A phenylalanine on one helix of SinR, an HTH-type transcriptional regulator from Clostridia, is the landmark of this binding site. All three CDR loops of the starting nanobody, a VHH of 121 residues, meet at its ring.

Target sequence: MVGEALRLLRIFNGYKSAELAEKLGISQSYVSEIENNKKQPTMDILDKYASVFEMKKSTLLLFAEALENDVEAQNDKKQKVALAGMKLLKILERVGKFEDE

Starting nanobody: QVQLVESGGGLVQAGGSLRLSCAASGYISDYPIMGWFRQAPGKEREGVAAMNTGTGLTLYADSVKGRFTISRDKGKNTVYLQMDSLKPEDTATYYCAAMRYVFAPPEKYQWGQGTQVTVSS

Folding the sequences together gives this model.
Amino acid sequence: MVGEALRLLRIFNGYKSAELAEKLGISQSYVSEIENNKKQPTMDILDKYASVFEMKKSTLLLFAEALENDVEAQNDKKQKVALAGMKLLKILERVGKFEDE
Amino acid sequence: QVQLVESGGGLVQAGGSLRLSCAASGYISDYPIMGWFRQAPGKEREGVAAMNTGTGLTLYADSVKGRFTISRDKGKNTVYLQMDSLKPEDTATYYCAAMRYVFAPPEKYQWGQGTQVTVSS
């Protein structure tokens, strides 16, 4: 479930799977398995994702939760990308308001 | 150091259009994501649109999707926000931002000074 959120986060920030794998210190095949929900990332791996993208793990999990309800209902790939984009901007607004507190 | 200068704000009637520009100068290679935020008086600053300038991938807030379009001039470090079908609720100060990552804390963004957009009914 979190795999789609991690894939979309990577794509929007412009990383290829190999580039992200290098930054995370894991194999490219493991990134692919995580993104395709073939393996669940450990909490340590989620911390590494959050560190690479300079975000809180809670923000990442909030994005995954919001994406789950909308994207899984869609069959069209373009609609999934559009919905994920809108959820990213909504989460970005929330992070901006609570980061200093 | 990066500098961002917004332009194109003004007063427009509801249903009208405006095009905002954000010219970036200085050391911009570390900020591949550019976007627009807005803040109305008494409200929280909110994201409007963002673009990864390397890949061209774009994101839009729900409230502006289908009405606003973010674009870039690839030969100039300039990002635009075309705003169509404007509504009074679009009235705000619009800020350009340059980001390393879309979810980075806002204190790490490079911000412009803002440009006022006022939509009259």

That phenylalanine is the target's Phe12. Numbering runs sequentially along each chain and follows no antibody scheme. Every structure and effect below is computed by a structural model, and none has been verified by experiment. Each design mutates the nanobody and is compared with the parent, the best design up to that point.

## Design 1

What happens with Leu59→Thr in CDR2, plus Val102→Met, Phe103→Tyr and Tyr109→Asn in CDR3?

Prediction: The design is far less likely to bind, by the model, which finds no reliable pose. In the parent, Leu59 and Val102 both touch the target's Phe12, while Phe103 lies among target residues including Leu9, Met55, Leu88 and Leu92. Tyr109 only grazes the target. Adding hydroxyl groups at 59 and 103 may spoil hydrophobic packing, though no mutation is tested alone.

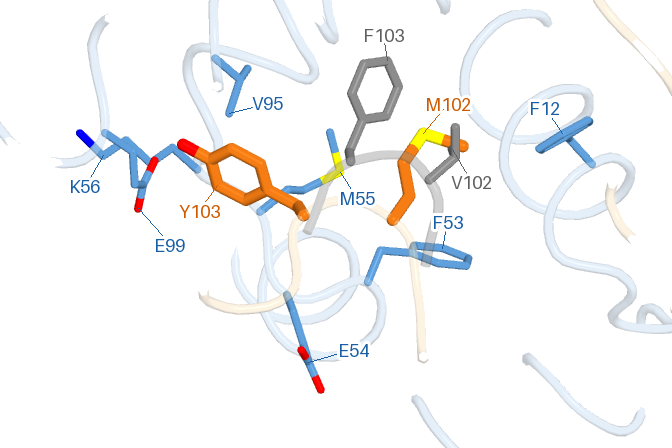
Phe103→Tyr and Val102→Met near the target's Phe12, Phe53 and Met55, with old side chains gray, new ones orange and target residues blue. Dashes in these pictures mark polar contacts in a single prediction; the description keeps to bonds found in a majority of the models.

## Design 2

How does the nanobody respond to Leu57→Met in CDR2 and Phe103→Asp in CDR3?

Prediction: A large drop in affinity is expected, with no dependable complex. Leu57 normally rests on the target's Ile11 and Phe12, and methionine is at least similarly hydrophobic. Aspartate at 103 is the likelier problem, since it would bring a charge into a nonpolar patch.

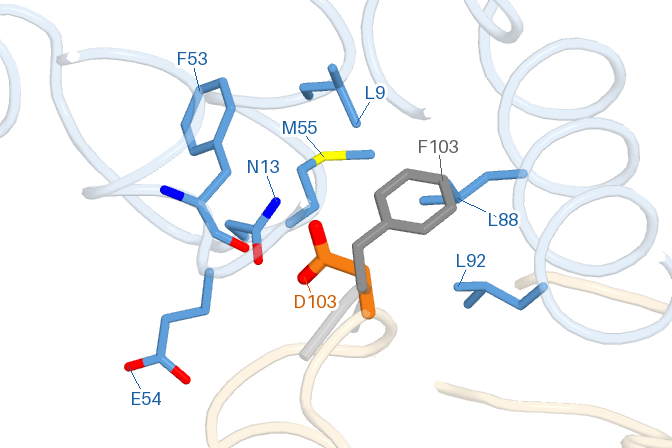
Phe103→Asp with the target's Leu9, Met55, Leu88 and Leu92.

## Design 3

What do Val102→Ile and Phe103→Leu do to CDR3?

Prediction: The pair is expected to enhance affinity, and this design becomes the parent. Ile102 keeps valine's packing against the target's Phe12 and its backbone hydrogen bond to Asn13. Leu103 touches the target's Met55 and Phe63, a narrower footprint than the ring had, so the contacts do not readily explain the gain. They do suggest that 103 need not be aromatic.

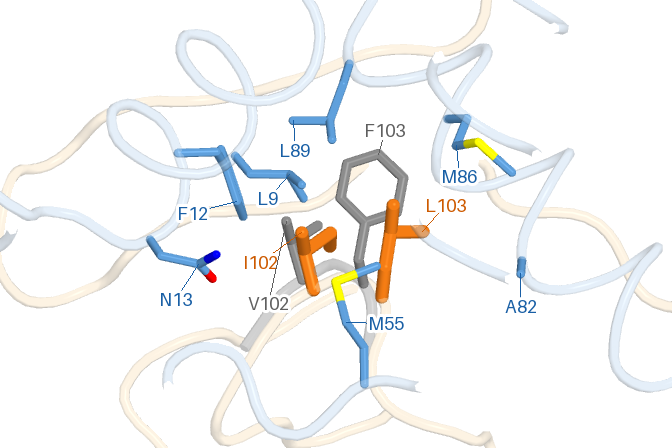
Phe103→Leu and Val102→Ile with the target's Leu9, Phe12, Asn13 and Met55.

## Design 4

What follows from Ala50→Tyr in CDR2 together with Tyr101→Asn in CDR3?

Prediction: Binding becomes much less likely, by the model, and the pose is uncertain. The parent's Tyr101 lies against the target's Asn13, Tyr15, Phe53 and Glu54, and hydrogen bonds to Tyr15. Asparagine probably cannot cover that surface. A rigid ring at 50, where alanine just brushes the target's Phe12, might also crowd the interface.

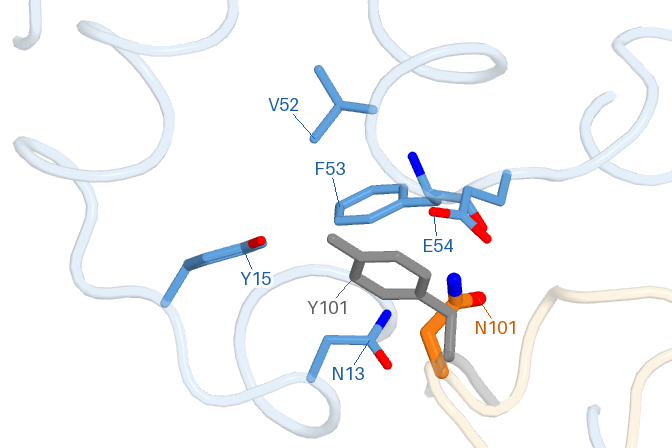
Tyr101→Asn with the target's Asn13, Tyr15, Phe53 and Glu54.

## Design 5

How do Ile33→Leu, Leu57→Ile, Tyr101→Leu and Ile102→Glu, spread across the three CDRs, affect binding?

Prediction: They are expected to reduce affinity sharply, and no trustworthy pose emerges. The parent's Ile33, Leu57 and Ile102 all touch the target's Phe12. The first two merely change shape, but glutamate would set a charge beside that ring. Leucine at 101 also gives up tyrosine's flat face and hydroxyl, so several causes are plausible.

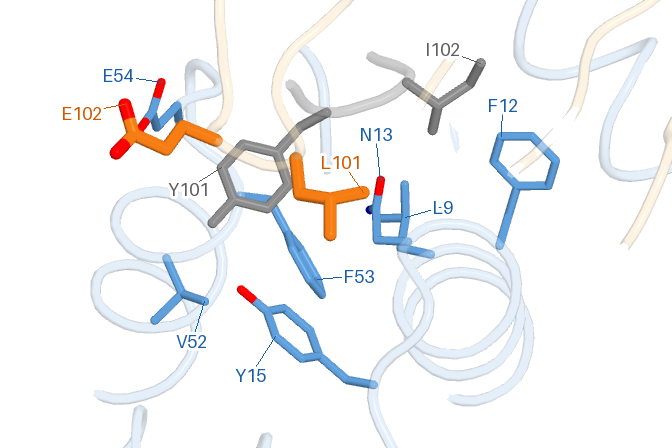
Tyr101→Leu and Ile102→Glu with the target's Phe12, Asn13, Tyr15 and Phe53.

## Design 6

What if CDR3 takes Tyr101→Gly, Ile102→Val, Glu107→Ser and Lys108→Leu?

Prediction: By the model, this design is far less likely to bind and has no settled position on the target. Valine at 102 is tolerated in the starting nanobody, Glu107 has no lasting contact, and Lys108 only skims the target's Glu54. That points toward Gly101, which removes the side chain covering the target's Tyr15 and Phe53 and may loosen the loop.

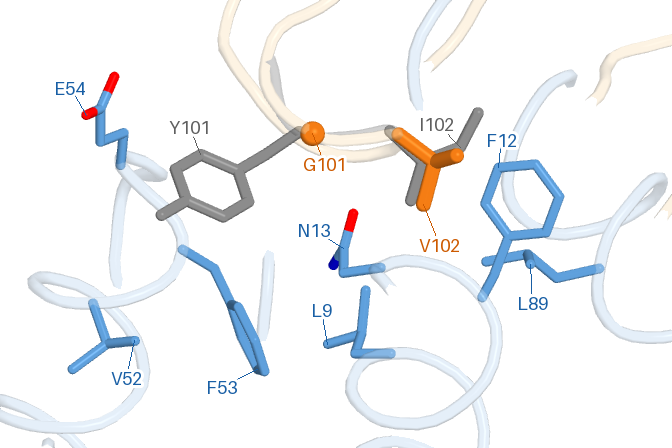
Ile102→Val and Tyr101→Gly with the target's Phe12, Asn13, Phe53 and Glu54.

## Design 7

What is the effect of Ile33→His in CDR1 and Pro106→Gly in CDR3?

Prediction: These mutations are expected to reduce affinity, so the parent stays. His33 gains packing and a hydrogen bond with the target's Asn13 but leaves Phe12. Meanwhile, the nanobody's Ile102 loses its packing on Phe12, and Tyr101 loses its packing on Asn13. Gly106 only brushes the target's Val95 and Glu99, where proline made no stable contact. The new hydrogen bond apparently cannot offset the lost packing and perhaps a floppier loop.

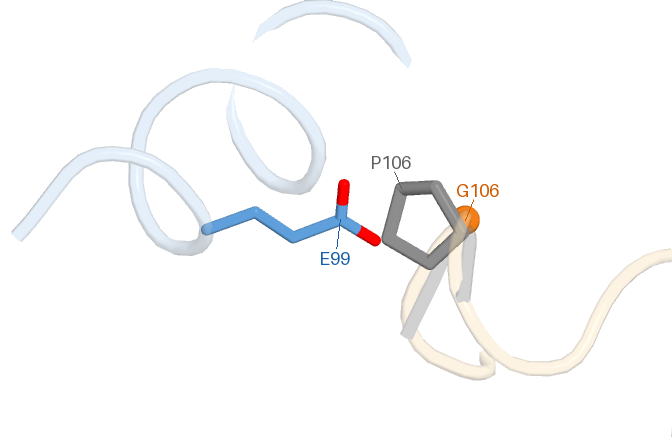
Pro106→Gly beside the target's Glu99.

## Design 8

How does CDR3 fare with Arg100→Leu, Ile102→His and Leu103→Val?

Prediction: Modelled affinity falls steeply, leaving no credible pose. Arg100 is marginal to the interface, but the other two positions are central. Histidine would put a polar ring where Ile102 meets the target's Phe12, and valine may be too short to reach the target's Met55 and Phe63 as Leu103 does.

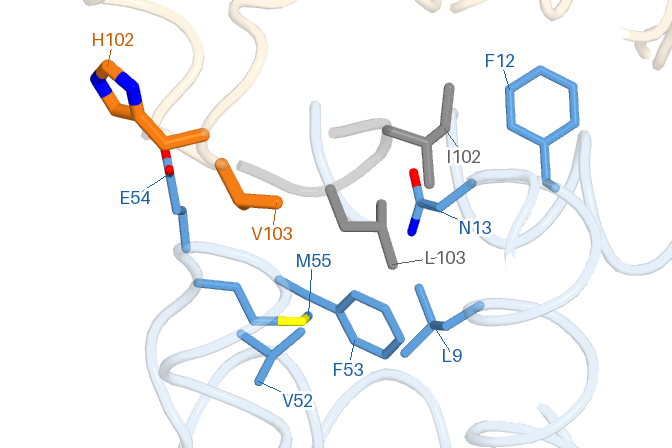
Leu103→Val and Ile102→His with the target's Leu9, Phe12, Asn13 and Met55.

## Design 9

What comes of Asp30→Ser in CDR1, with Ala50→Met and Asn52→Ile in CDR2?

Prediction: The design is more likely to bind, by the model, and all three mutations carry forward. Met50 reaches the target's Leu89, whereas alanine only grazed Phe12. Position 52 trades a hydrogen bond to the backbone of the target's Phe12 for packing against that residue. Position 30 stays off the interface, and Tyr101 slips away from the target's Asn13. Added hydrophobic contact from CDR2 is the likely benefit, though the shares of 50 and 52 are unknown.

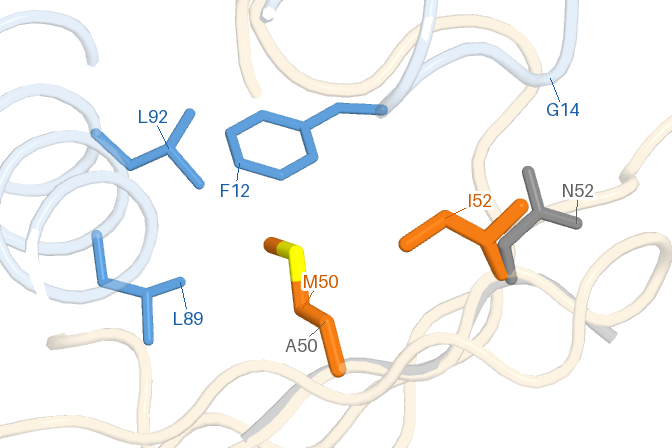
Asn52→Ile and Ala50→Met with the target's Phe12, Gly14, Leu89 and Leu92.

## Design 10

Where do Ile33→His in CDR1, Leu59→Met in CDR2, and Lys108→Asp and Tyr109→His in CDR3 lead?

Prediction: A major loss of affinity is expected, and the model cannot place the nanobody reliably. In this parent, Lys108 forms a salt bridge with the target's Glu54, and aspartate would turn that attraction into repulsion. Methionine may also fit less snugly than Leu59 against the target's Phe12 and Gly85. Ile33 and Tyr109 make only glancing contact here.

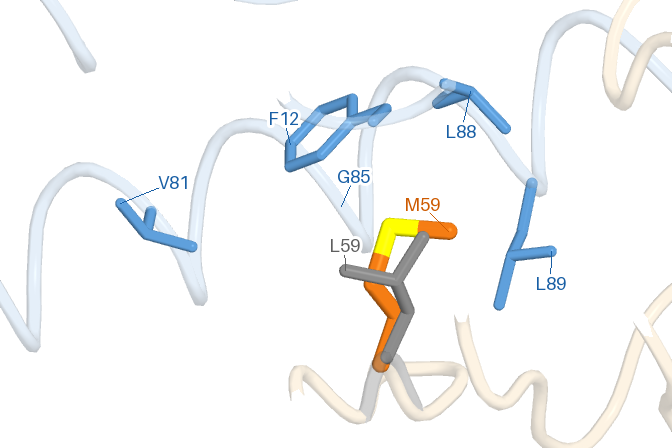
Leu59→Met with the target's Phe12, Gly85, Leu88 and Leu89.

## Design 11

What about Gly54→Asn in CDR2, with Glu107→Ser, Lys108→His and Tyr109→Asn in CDR3?

Prediction: Affinity is expected to improve, making this the new parent. The nanobody's Asn54 adds a hydrogen bond to the backbone of the target's Gly14. Ser107 bonds to the target's Glu99 through both backbone and side chain, where glutamate had no steady contact. His108 replaces the salt bridge to the target's Glu54 with a hydrogen bond and packing, and Asn109 sits clear of the target.

Elsewhere, the nanobody's Pro105 now touches the target's Glu99, and its framework Glu44 touches Glu93. Neutral hydrogen-bond donors seem to suit this acidic edge, although the mutations are judged only as a group.

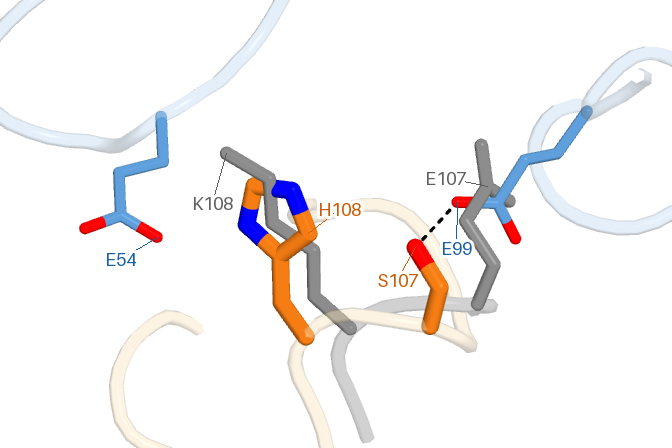
Lys108→His and Glu107→Ser with the target's Glu54 and Glu99.

## Design 12

What results from Leu59→Asn in CDR2 and Tyr101→Asp in CDR3?

Prediction: The model rates binding as far less likely and offers no firm pose. Both mutations replace packing side chains with small polar ones. Leu59 normally covers the target's Phe12 and Gly85, while Tyr101 spans its Tyr15, Val52, Phe53 and Glu54. Aspartate would probably lose that coverage and repel Glu54 as well.

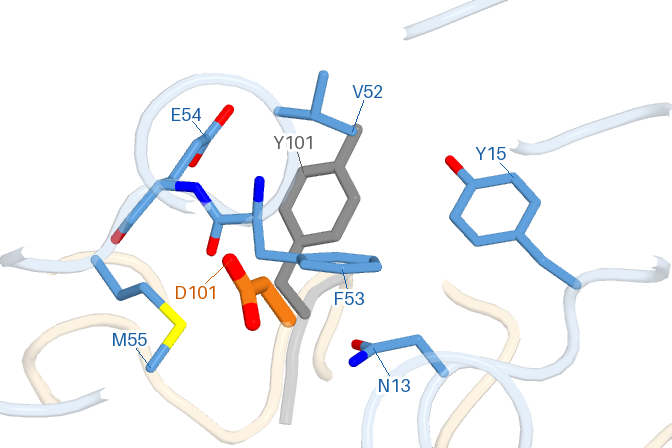
Tyr101→Asp with the target's Tyr15, Val52, Phe53 and Glu54.

## Design 13

How do Ile33→Phe in CDR1, Ile52→Met and Asn54→Leu in CDR2, and Ala104→Pro in CDR3 play out?

Prediction: Together they are expected to reduce affinity greatly, and the complex is poorly defined. Leucine cannot make Asn54's side-chain hydrogen bond to the target's Gly14. Phe33 and Met52 might crowd the target's Phe12, and proline could bend the loop at 104, where alanine lightly touches the target. The evidence does not separate these possibilities.

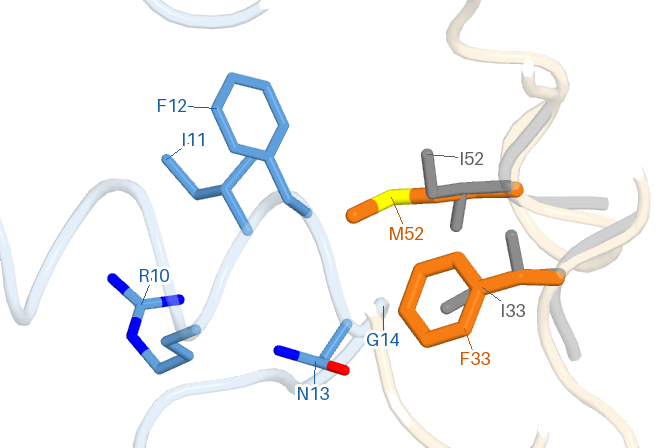
Ile52→Met and Ile33→Phe with the target's Ile11, Phe12, Asn13 and Gly14.

## Design 14

What do Met50→Ala in CDR2 and Ile102→Val, Ser107→Asp and His108→Leu in CDR3 bring?

Prediction: This combination is much less likely to bind, by the model, and no convincing pose appears. Alanine and valine, both starting residues, would shorten the reach of Met50 toward the target's Leu89 and Leu92 and of Ile102 toward its Phe12 and Leu88. Asp107 would face the like charge of the target's Glu99, and leucine cannot make His108's hydrogen bond to Glu54. These costs may add up.

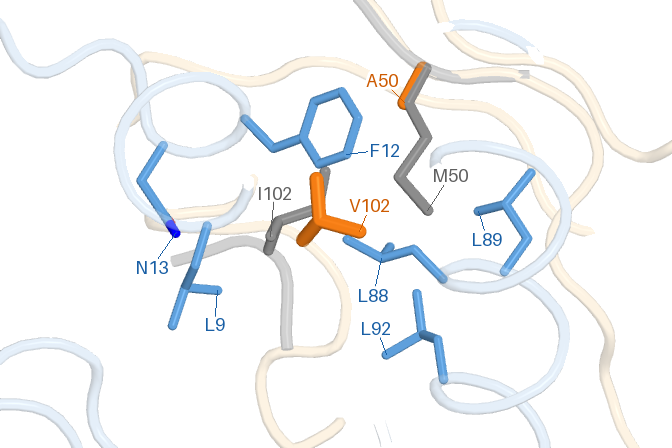
Ile102→Val and Met50→Ala with the target's Phe12, Leu88, Leu89 and Leu92.

## Design 15

What happens when Ile33→Lys, Leu59→Asp, Arg100→Lys and Leu103→Thr alter all three CDRs?

Prediction: Expected affinity drops heavily, with no reliable docking. Leu103 in the parent nestles among the target's Met55, Phe63, Leu88 and Leu92, a hollow that the smaller, polar threonine would probably fill poorly. Asp59 and Lys33 would both put charges near the target's Phe12. Arg100→Lys keeps its charge at a peripheral position and seems the mildest mutation.

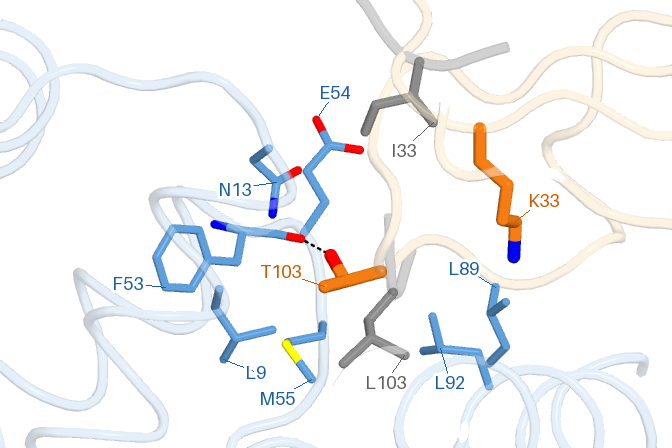
Leu103→Thr and Ile33→Lys with the target's Leu9, Asn13, Met55 and Leu92.

## Design 16

What is the outcome of Ile52→Ser in CDR2 with Tyr101→Phe in CDR3?

Prediction: The pair is expected to reduce affinity substantially. Ser52 loses isoleucine's contact with the target's Phe12. Phe101 still lies on the target's Tyr15, Phe53 and Glu54, but no longer on Val52. The nanobody's Asn54 also loses its hydrogen bond to the target's Gly14, and Ile102 its packing on Asn13. CDR2 may have loosened, though the missing tyrosine hydroxyl could matter too.

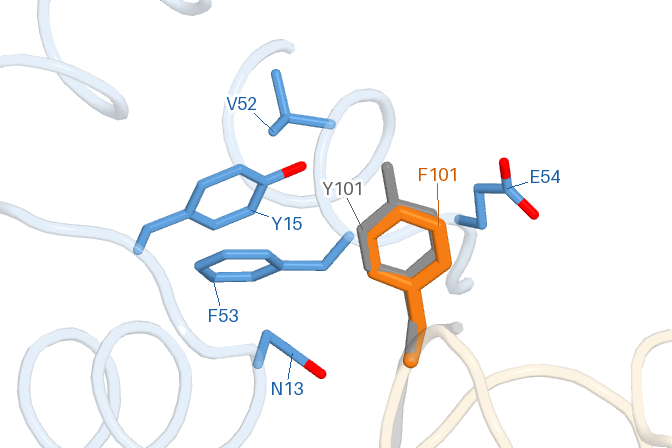
Tyr101→Phe with the target's Tyr15, Val52, Phe53 and Glu54.

## Design 17

How do Ile52→Asn and Asn54→Gly in CDR2 combine with Pro105→Asp and His108→Leu in CDR3?

Prediction: By the model, binding is far less likely. Asn52 regains its hydrogen bond to the backbone of the target's Phe12, but Gly54 loses the one to Gly14. Asp105 makes a backbone hydrogen bond with the target's Glu54, yet brings its charge close to Glu99. Leu108 touches Glu54 without a hydrogen bond.

The nanobody's Arg100 gains a salt bridge to the target's Glu54, and Tyr101 regains contact with Asn13. However, Ile102 stops packing on the target's Phe12 and Asn13, and Ser107 loses its backbone bond to Glu99. The gains apparently cannot offset this disruption.

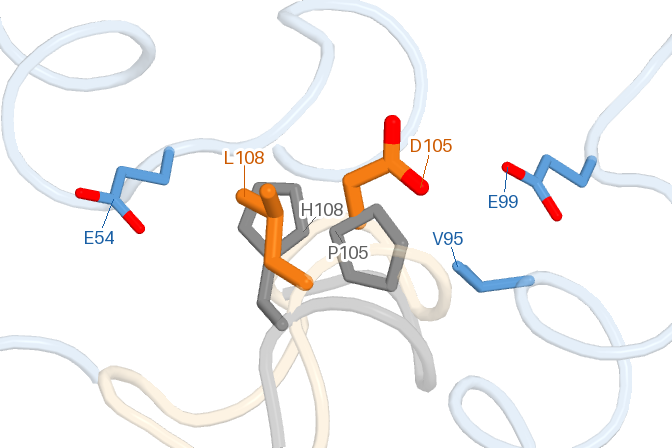
Pro105→Asp and His108→Leu with the target's Glu54, Val95 and Glu99.

## What the predictions favor

Design 11 is the best overall. It has a confidently modelled interface and is expected to bind far more strongly than the start. It carries Asp30→Ser, Ala50→Met, Asn52→Ile, Gly54→Asn, Val102→Ile, Phe103→Leu, Glu107→Ser, Lys108→His and Tyr109→Asn.

Final nanobody: QVQLVESGGGLVQAGGSLRLSCAASGYISSYPIMGWFRQAPGKEREGVAMMITNTGLTLYADSVKGRFTISRDKGKNTVYLQMDSLKPEDTATYYCAAMRYILAPPSHNQWGQGTQVTVSS

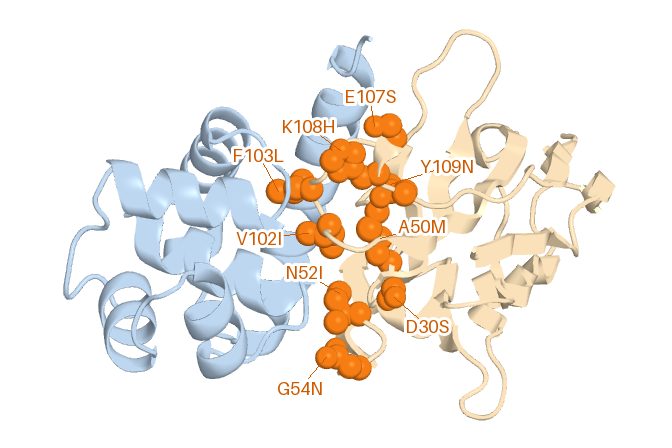
The whole final complex, with the target pale blue, the nanobody pale orange and side chains that differ from the start as orange spheres.

The predictions favor a hydrophobic core. The nanobody's Ile52, Leu57, Leu59 and Ile102 surround the target's Phe12, while Met50, Leu103 and framework Phe37 cover the surface around its Leu92. Tyr101 spans the target's Tyr15 and Phe53, and every design replacing it fares much worse, though always with other mutations present.

At the edges, the model favors neutral hydrogen-bond donors: Asn54 for the backbone of the target's Gly14, Ser107 for its Glu99 and His108 for its Glu54. The predictions argue against polar or charged side chains at nanobody positions 59, 102 and 103, against shrinking 101 or shortening Leu103, and against aspartate at 105, 107 or 108, beside the target's glutamates.